The target is phage lambda lysozyme, a muramidase, or enzyme that cuts bacterial cell wall peptidoglycan. The site addressed here consists mostly of loops, with a few helical residues, and mixes aromatic, aliphatic and polar side chains with several arginines.

Target sequence: MNLRMKNRLAENAALLAHPNVAAFMKAIAVAEGGGYDFKYGALKGRREDRWRFTDTSTHPGPGIDGKTTAAGMYQITRPTWQHHGGKLGLTDFSPHTQDLIAVEILRSIGVIELVKAGDIAGAMPRAARTWAALPMGPGLCNRYPPQRYVPYNEFVSAYTAAGGQLLA

Starting 85-residue minibinder: MIRKLLSREIERSDDDGERPKRTKSTLVFDEDDGYFIFLESASPPAGNGRAEELTREEAAEFVRERLASSPGWELLRENARRYLS

This is the structural model for those sequences.
Amino acid sequence: MNLRMKNRLAENAALLAHPNVAAFMKAIAVAEGGGYDFKYGALKGRREDRWRFTDTSTHPGPGIDGKTTAAGMYQITRPTWQHHGGKLGLTDFSPHTQDLIAVEILRSIGVIELVKAGDIAGAMPRAARTWAALPMGPGLCNRYPPQRYVPYNEFVSAYTAAGGQLLA
Amino acid sequence: MIRKLLSREIERSDDDGERPKRTKSTLVFDEDDGYFIFLESASPPAGNGRAEELTREEAAEFVRERLASSPGWELLRENARRYLS
Repeated sequence: MNLRMKNRLAENAALLAHPNVAAFMKAIAVAEGGGYDFKYGALKGRREDRWRFTDTSTHPGPGIDGKTTAAGMYQITRPTWQHHGGKLGLTDFSPHTQDLIAVEILRSIGVIELVKAGDIAGAMPRAARTWAALPMGPGLCNRYPPQRYVPYNEFVSAYTAAGGQLLA
Repeated sequence: MIRKLLSREIERSDDDGERPKRTKSTLVFDEDDGYFIFLESASPPAGNGRAEELTREEAAEFVRERLASSPGWELLRENARRYLS
């Protein structure tokens, strides 16, 4: 792994420690119904279902429909994992790798500084392109109707419950 | 072993000039584990899936409400009769 990748990893690890970034990622996970061992179709209340994976040496691939590859705590697809994981020199899918990739996504879509500042309404339009469960902002739907989504006030409640601070 | 009960696929254009967006919604029964699951997925690039467990009562109400209120739902009648009765 080269120096650029090591530096990028260190930057993303430091961002994970930022309370607003951690809280935003937790709110995404709640909205997506994610879990670190979930394939597509896994259910939070069912610890022993077929749609949980144990091998974290790679992305688990498709889930219940044999096609959709959204997986893990942030419902990261296999192509997204290949692309953003590759920039970090990561080839596994452990919980820590999932967290680092989610930070990399926030950086790549240009919302990381908005999130650090607590400007959640400002972050939502772009974050909602990545995660279909997210609203575009206060009083707005998601970008993928009629797919179900979390209303903005519920997203912000999860964010603040996880220790996030809103921009004053 | 995954038994489809109700499904719909919707495709729509995006004002941003991106590729058409598709949402697939499916209510299924998992025969092996004995529960109902509502599944949604969207593409591109969110590809994100949602899975929500329903009780049998919730699944039956979901079917009734969707068929009454919106077009484009395909009911798989034999499965619905078998598993929602």

Every structure and outcome below was predicted by computer, and none was checked by experiment. Each variant carried one or more swaps in the parent, meaning the best binder design up to that point.

## Variant 1

Judged against the parent, the R12A/E40R/E52D variant's predicted hold on the target was looser. On binder strand 3, R40 kept the backbone hydrogen bond to target Y40 but lost E40's bond to the backbone of target R148. Binder D52 preserved a salt bridge to that arginine, and A12 shifted from target P145 to Y144. The charge reversal was a plausible cause, though not isolated.

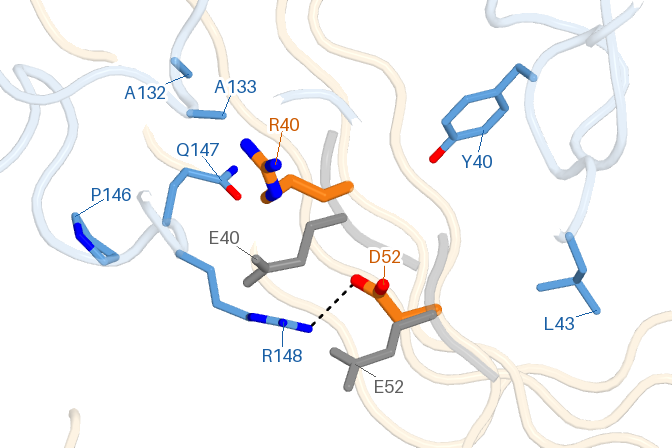
E40R/E52D near target Y40, Q147 and R148, with old side chains gray, new ones orange and target residues blue. Dashes in these pictures mark polar contacts in a single prediction; a bond that most other predictions lack is treated as absent in the text.

## Variant 2

The takeaway for T23N/Y35D/S41R was that predicted binding deteriorated. On binder strand 2, N23 added a hydrogen bond but stopped touching target P146 and Q147. On strand 3, D35 traded packing against target L43 and R46 for a salt bridge to the latter, while R41 bonded to target T68 but approached the positive K67. The new polar contacts apparently did not repay these costs.

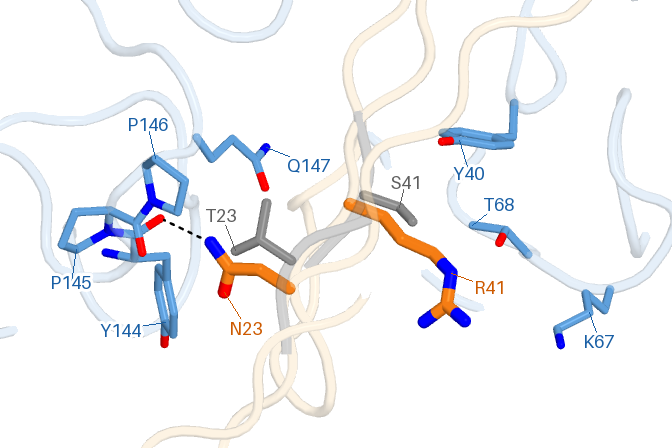
T23N/S41R with target K67, T68, Y144 and P145.

## Variant 3

With T23F/I37W/L39V, binding was expected to be far poorer. No reliable complex emerged, so there were no new contacts to inspect. In the parent, these three strand residues lay against target P146, Q147, L43, Y40 and I64, and two bulky rings may have overcrowded that fit.

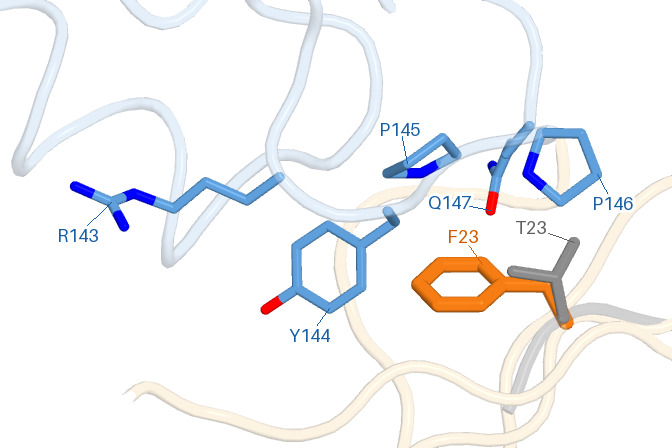
T23F laid onto the parent's pose, beside target Y144, P146 and Q147.

## Variant 4

Predicted binding by the R12V/P45Y/E53M variant trailed that of the parent. Binder loop residue Y45 gained packing against target T130 and Y144. However, binder V12 only grazed target P145, and M53 kept its contact with target L43 but lost the salt bridge to R46. Those losses may have outweighed the added ring.

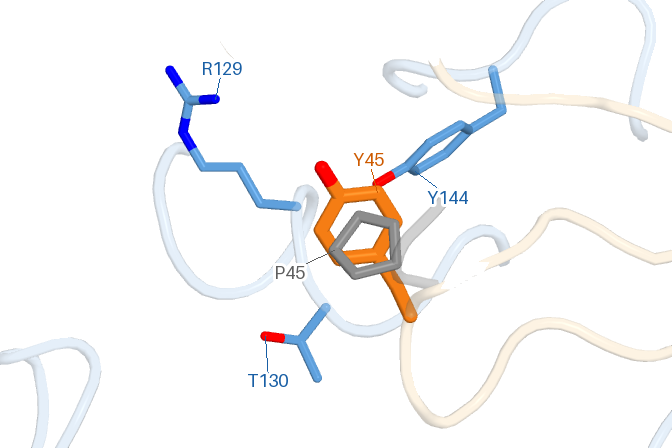
P45Y with target R129, T130 and Y144.

## Variant 5

K21E/N48E/R50M made computed binding much weaker, and the binder could not be placed with confidence. Previously, binder K21 had rested on target Y144, while binder N48 and R50 had hydrogen-bonded to target Q147 and A31. Adding negative charge was evidently no general recipe, despite the site's arginines.

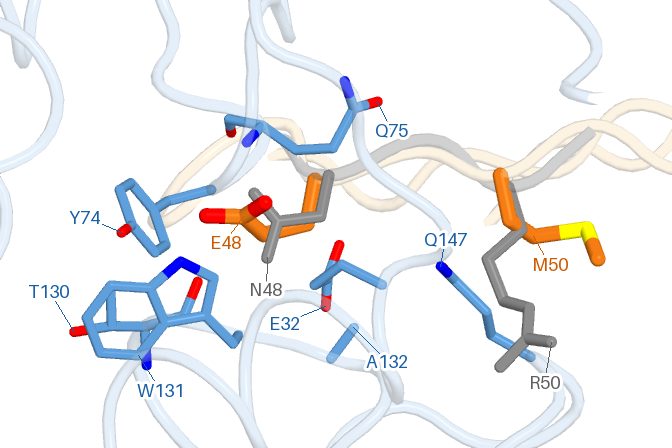
N48E/R50M near target E32, W131, A132 and Q147.

## Variant 6

Compared with the parent, D33A/L39E/E53P had a far looser modelled hold, with no dependable binding geometry. The swaps removed the acids paired with target R50 and R46 and put a charge where leucine had met target Y40 and I64. Proline, which lacks a backbone NH, may also have disturbed binder strand 4.

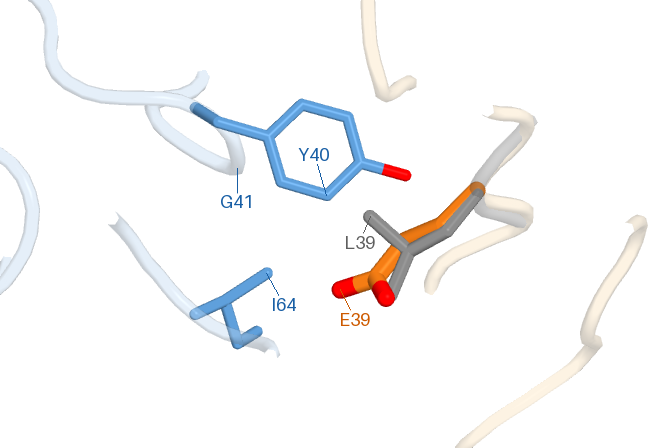
L39E laid onto the parent's pose, near target Y40, G41 and I64.

## Variant 7

For T23S, the prediction was that binding improved. Serine stayed against target Q147 but gave up threonine's contact with P146 and its hydrogen bond to the Y144 backbone. Elsewhere, binder E40 gained a salt bridge to target R148, and the binder S41 backbone bonded to target Q147. Removing one methyl group may have let the neighboring strand settle more favorably. This variant became the parent.

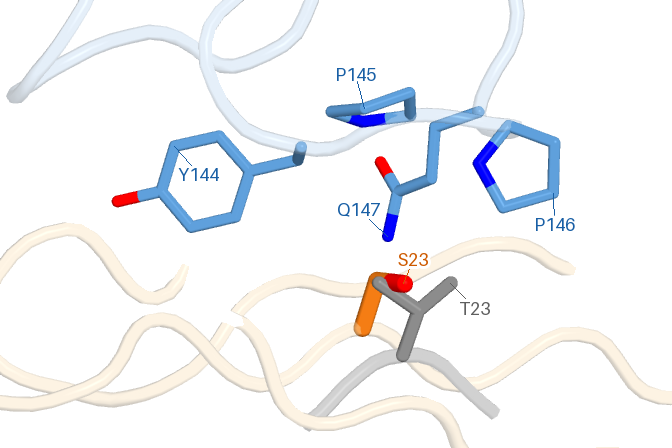
T23S beside target Y144, P145, P146 and Q147.

## Variant 8

With E40K, binding was predicted to be much poorer, and no trustworthy arrangement was found. The glutamate had lain against target Q147 and paired with target R148. This lone swap showed that the position mattered, probably because lysine turned attraction into repulsion.

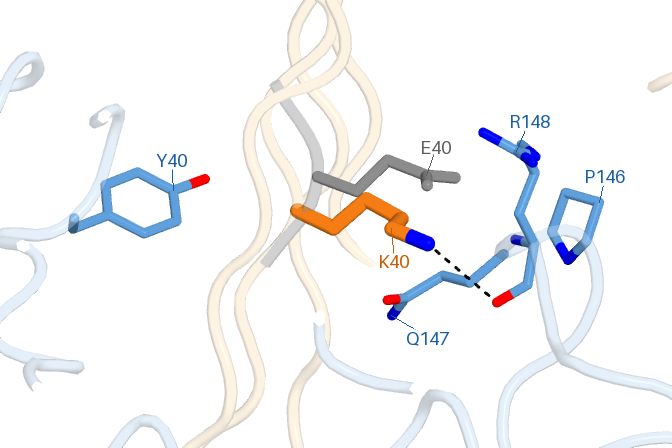
E40K with target Y40, Q147 and R148.

## Variant 9

Modelled binding by E40Q/P45L/E53K fell far behind the parent's, leaving the complex uncertain. Binder P45 had made little contact, but E40 and E53 had formed salt bridges to target R148 and R46. Neutralizing one acid and reversing the other offered the likeliest explanation.

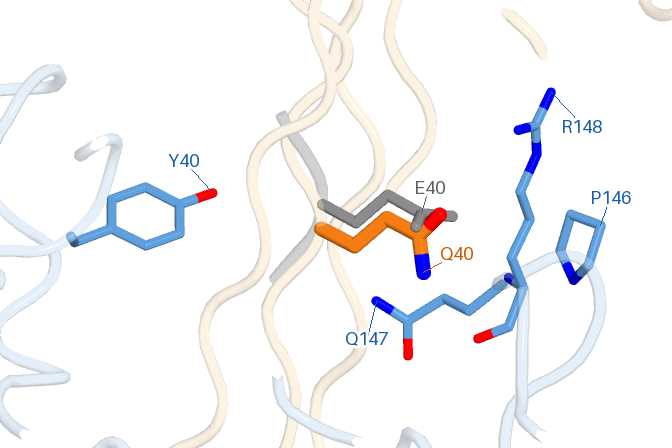
E40Q near target Y40, Q147 and R148.

## Variant 10

K21L/D33T/Y35R made predicted binding stronger. Binder L21 still touched target Y144, without lysine's positive charge near target R129, and binder R50 gained contact with target A133. The other swaps looked unhelpful: T33 lost the salt bridge to target R50, and R35 left target L43 and brought like charge near target R46. Relief of repulsion at position 21 may have dominated, but it was not tested alone. All three swaps were carried forward.

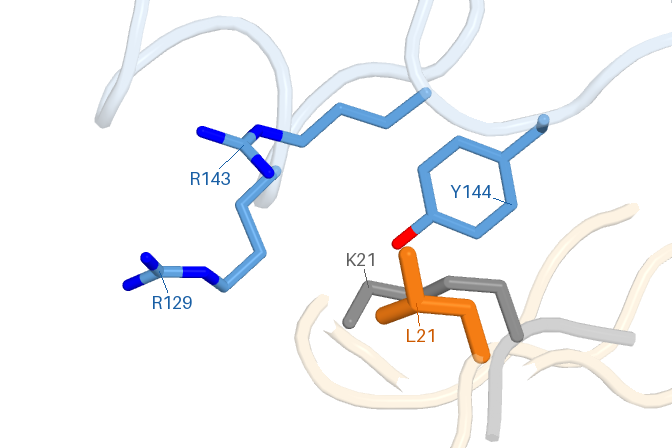
K21L beside target R129, R143 and Y144.

## Variant 11

The R8K/L39H/A42L variant's computed hold was looser than its parent's. Binder position 8 hardly reached the target, and L42 maintained contact with target Y144. H39 kept leucine's partners, target Y40 and I64, and added a hydrogen bond to the tyrosine. Some contacts formed elsewhere and others vanished, so the interface offered no clear explanation.

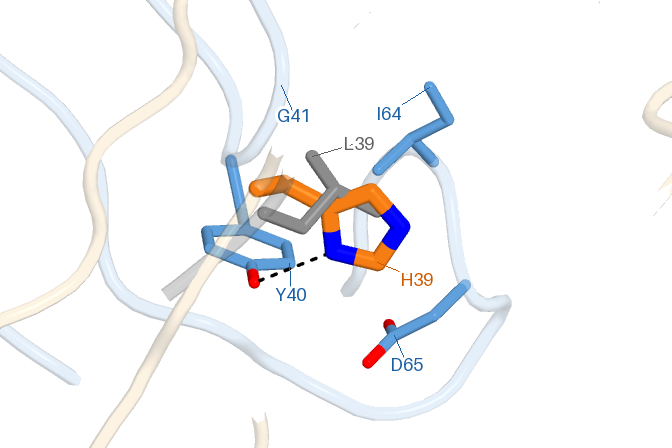
L39H with target Y40, I64 and D65.

## Variant 12

The result for L21R/I37V/S41E was that predicted binding deteriorated sharply. Binder V37 still met target L43. R21 and E41 each gained a hydrogen bond, but each also sat near a like charge, target R143 and D65 respectively. Binder D16 lost its salt bridge to target R143 as well. Repulsion probably outweighed the new bonds.

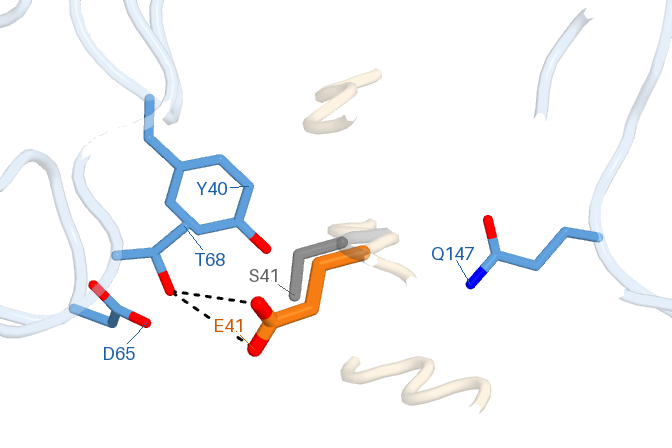
S41E near target Y40, D65 and T68.

## Variant 13

With L21E/E40K/E52Q, far poorer binding was expected, and the model gave no convincing placement. Binder E40 and E52 had both paired with target R148, and both acids were now gone. The leucine against target Y144 was lost too, although E40K alone had already been very damaging in an earlier parent.

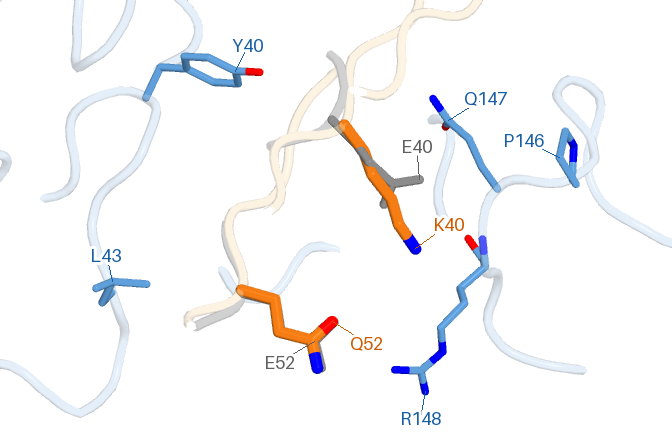
E40K/E52Q with target Y40, Q147 and R148.

## Variant 14

Predicted binding by S25Q/N48S/L76N surpassed that of the parent. Binder loop residue N48 had bonded to the target T130 backbone and touched W131 and A132. The smaller S48 instead hydrogen-bonded to target E32 and the A132 backbone. Binder Q25 only brushed target P146 and Q147, and N76 made no lasting contact, so serine seemed the likeliest contributor. All three swaps passed into the parent.

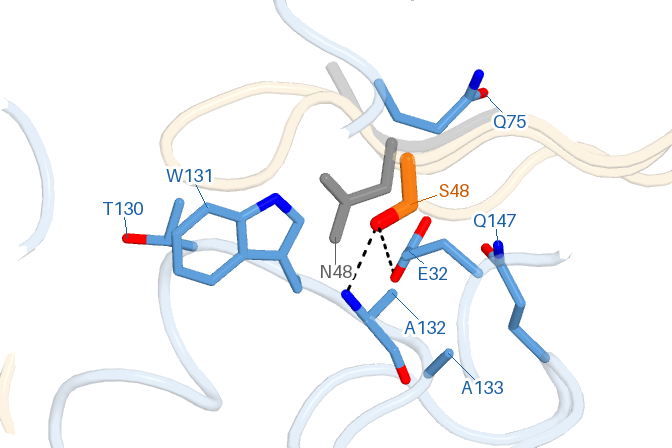
N48S among target E32, T130, W131 and A132.

## Variant 15

S41V/P45M/A46F made computed binding little different. Binder V41 kept serine's contact with target Y40, while M45 and F46 gave up contacts with target R129 and Y144. Binder D16 and S43 picked up those same partners, perhaps compensating. The parent was retained.

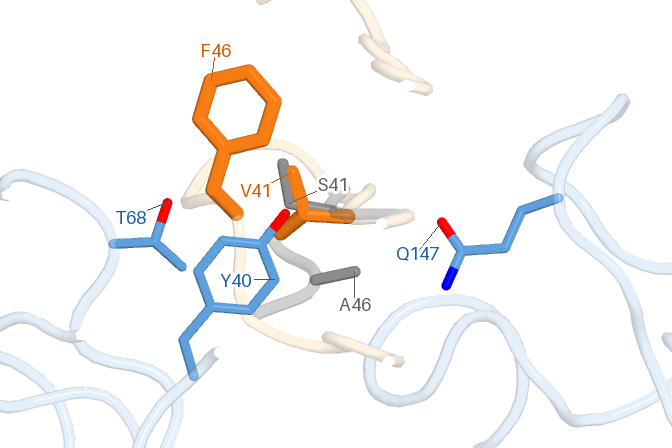
A46F and S41V near target Y40, T68 and Q147, with the parent laid onto the new pose.

## Variant 16

Judged against the parent, S48V had a much looser predicted hold. Valine nestled against target W131 and A132 but, having no hydroxyl, lost the hydrogen bonds to target E32 and the A132 backbone. This single swap suggested that nonpolar contact could not replace serine's bonds.

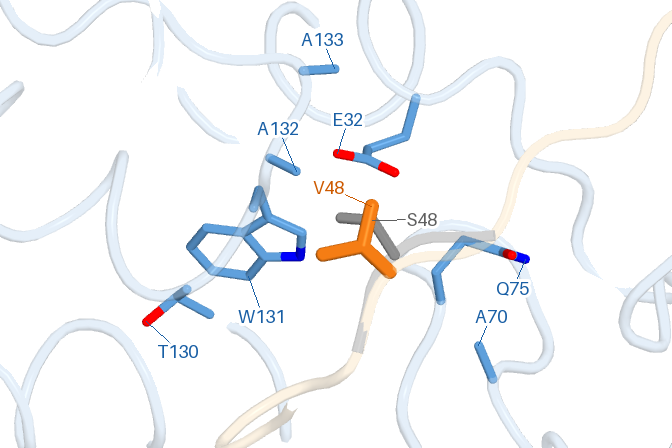
S48V with target E32, W131 and A132.

## Variant 17

The takeaway for L21A/S48N/E52V was that modelled binding deteriorated greatly. Binder A21 reached target Y144 but no longer R143, N48 exchanged serine's two hydrogen bonds for one to target Q147, and V52 lost the salt bridge to target R148. Any of these could have contributed.

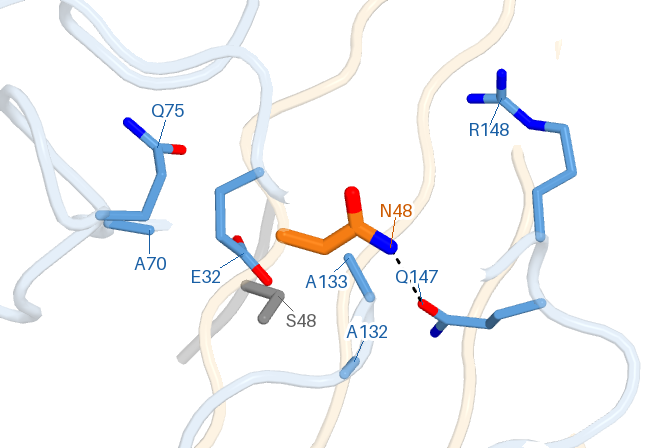
S48N near target E32, A132 and Q147.

## What the target wants

The best design was variant 14, which carried K21L/T23S/S25Q/D33T/Y35R/N48S/L76N and was predicted to bind far better than the start, in a confidently modelled complex.

Final sequence: MIRKLLSREIERSDDDGERPLRSKQTLVFDEDTGRFIFLESASPPAGSGRAEELTREEAAEFVRERLASSPGWELNRENARRYLS

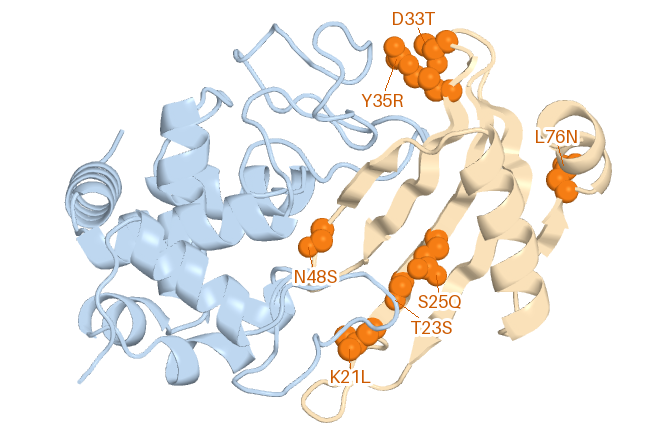
The whole final complex, with the target pale blue, the binder pale orange and side chains that differ from the start as orange spheres.

The predictions favored acids placed against particular arginines: binder E40 and E52 at target R148, and binder E53 at target R46. They also favored serine at binder position 48, hydrogen-bonded to target E32 and A132, and a small serine at position 23. Leucine appeared to suit binder position 21, against target Y144, and position 39, against target Y40 and I64. Single swaps supported the choices at 23, 40 and 48, while the rest were inferred from combined changes.

The predictions disfavored a positive charge at binder position 40 and valine at 48. Less certainly, they argued against bulk at 23, charges at 21 or 41, polar replacements at 39, and removing the acids at 52 and 53. An extra hydrogen bond did not rescue variants that also lost packing or brought like charges together at 21 or 41.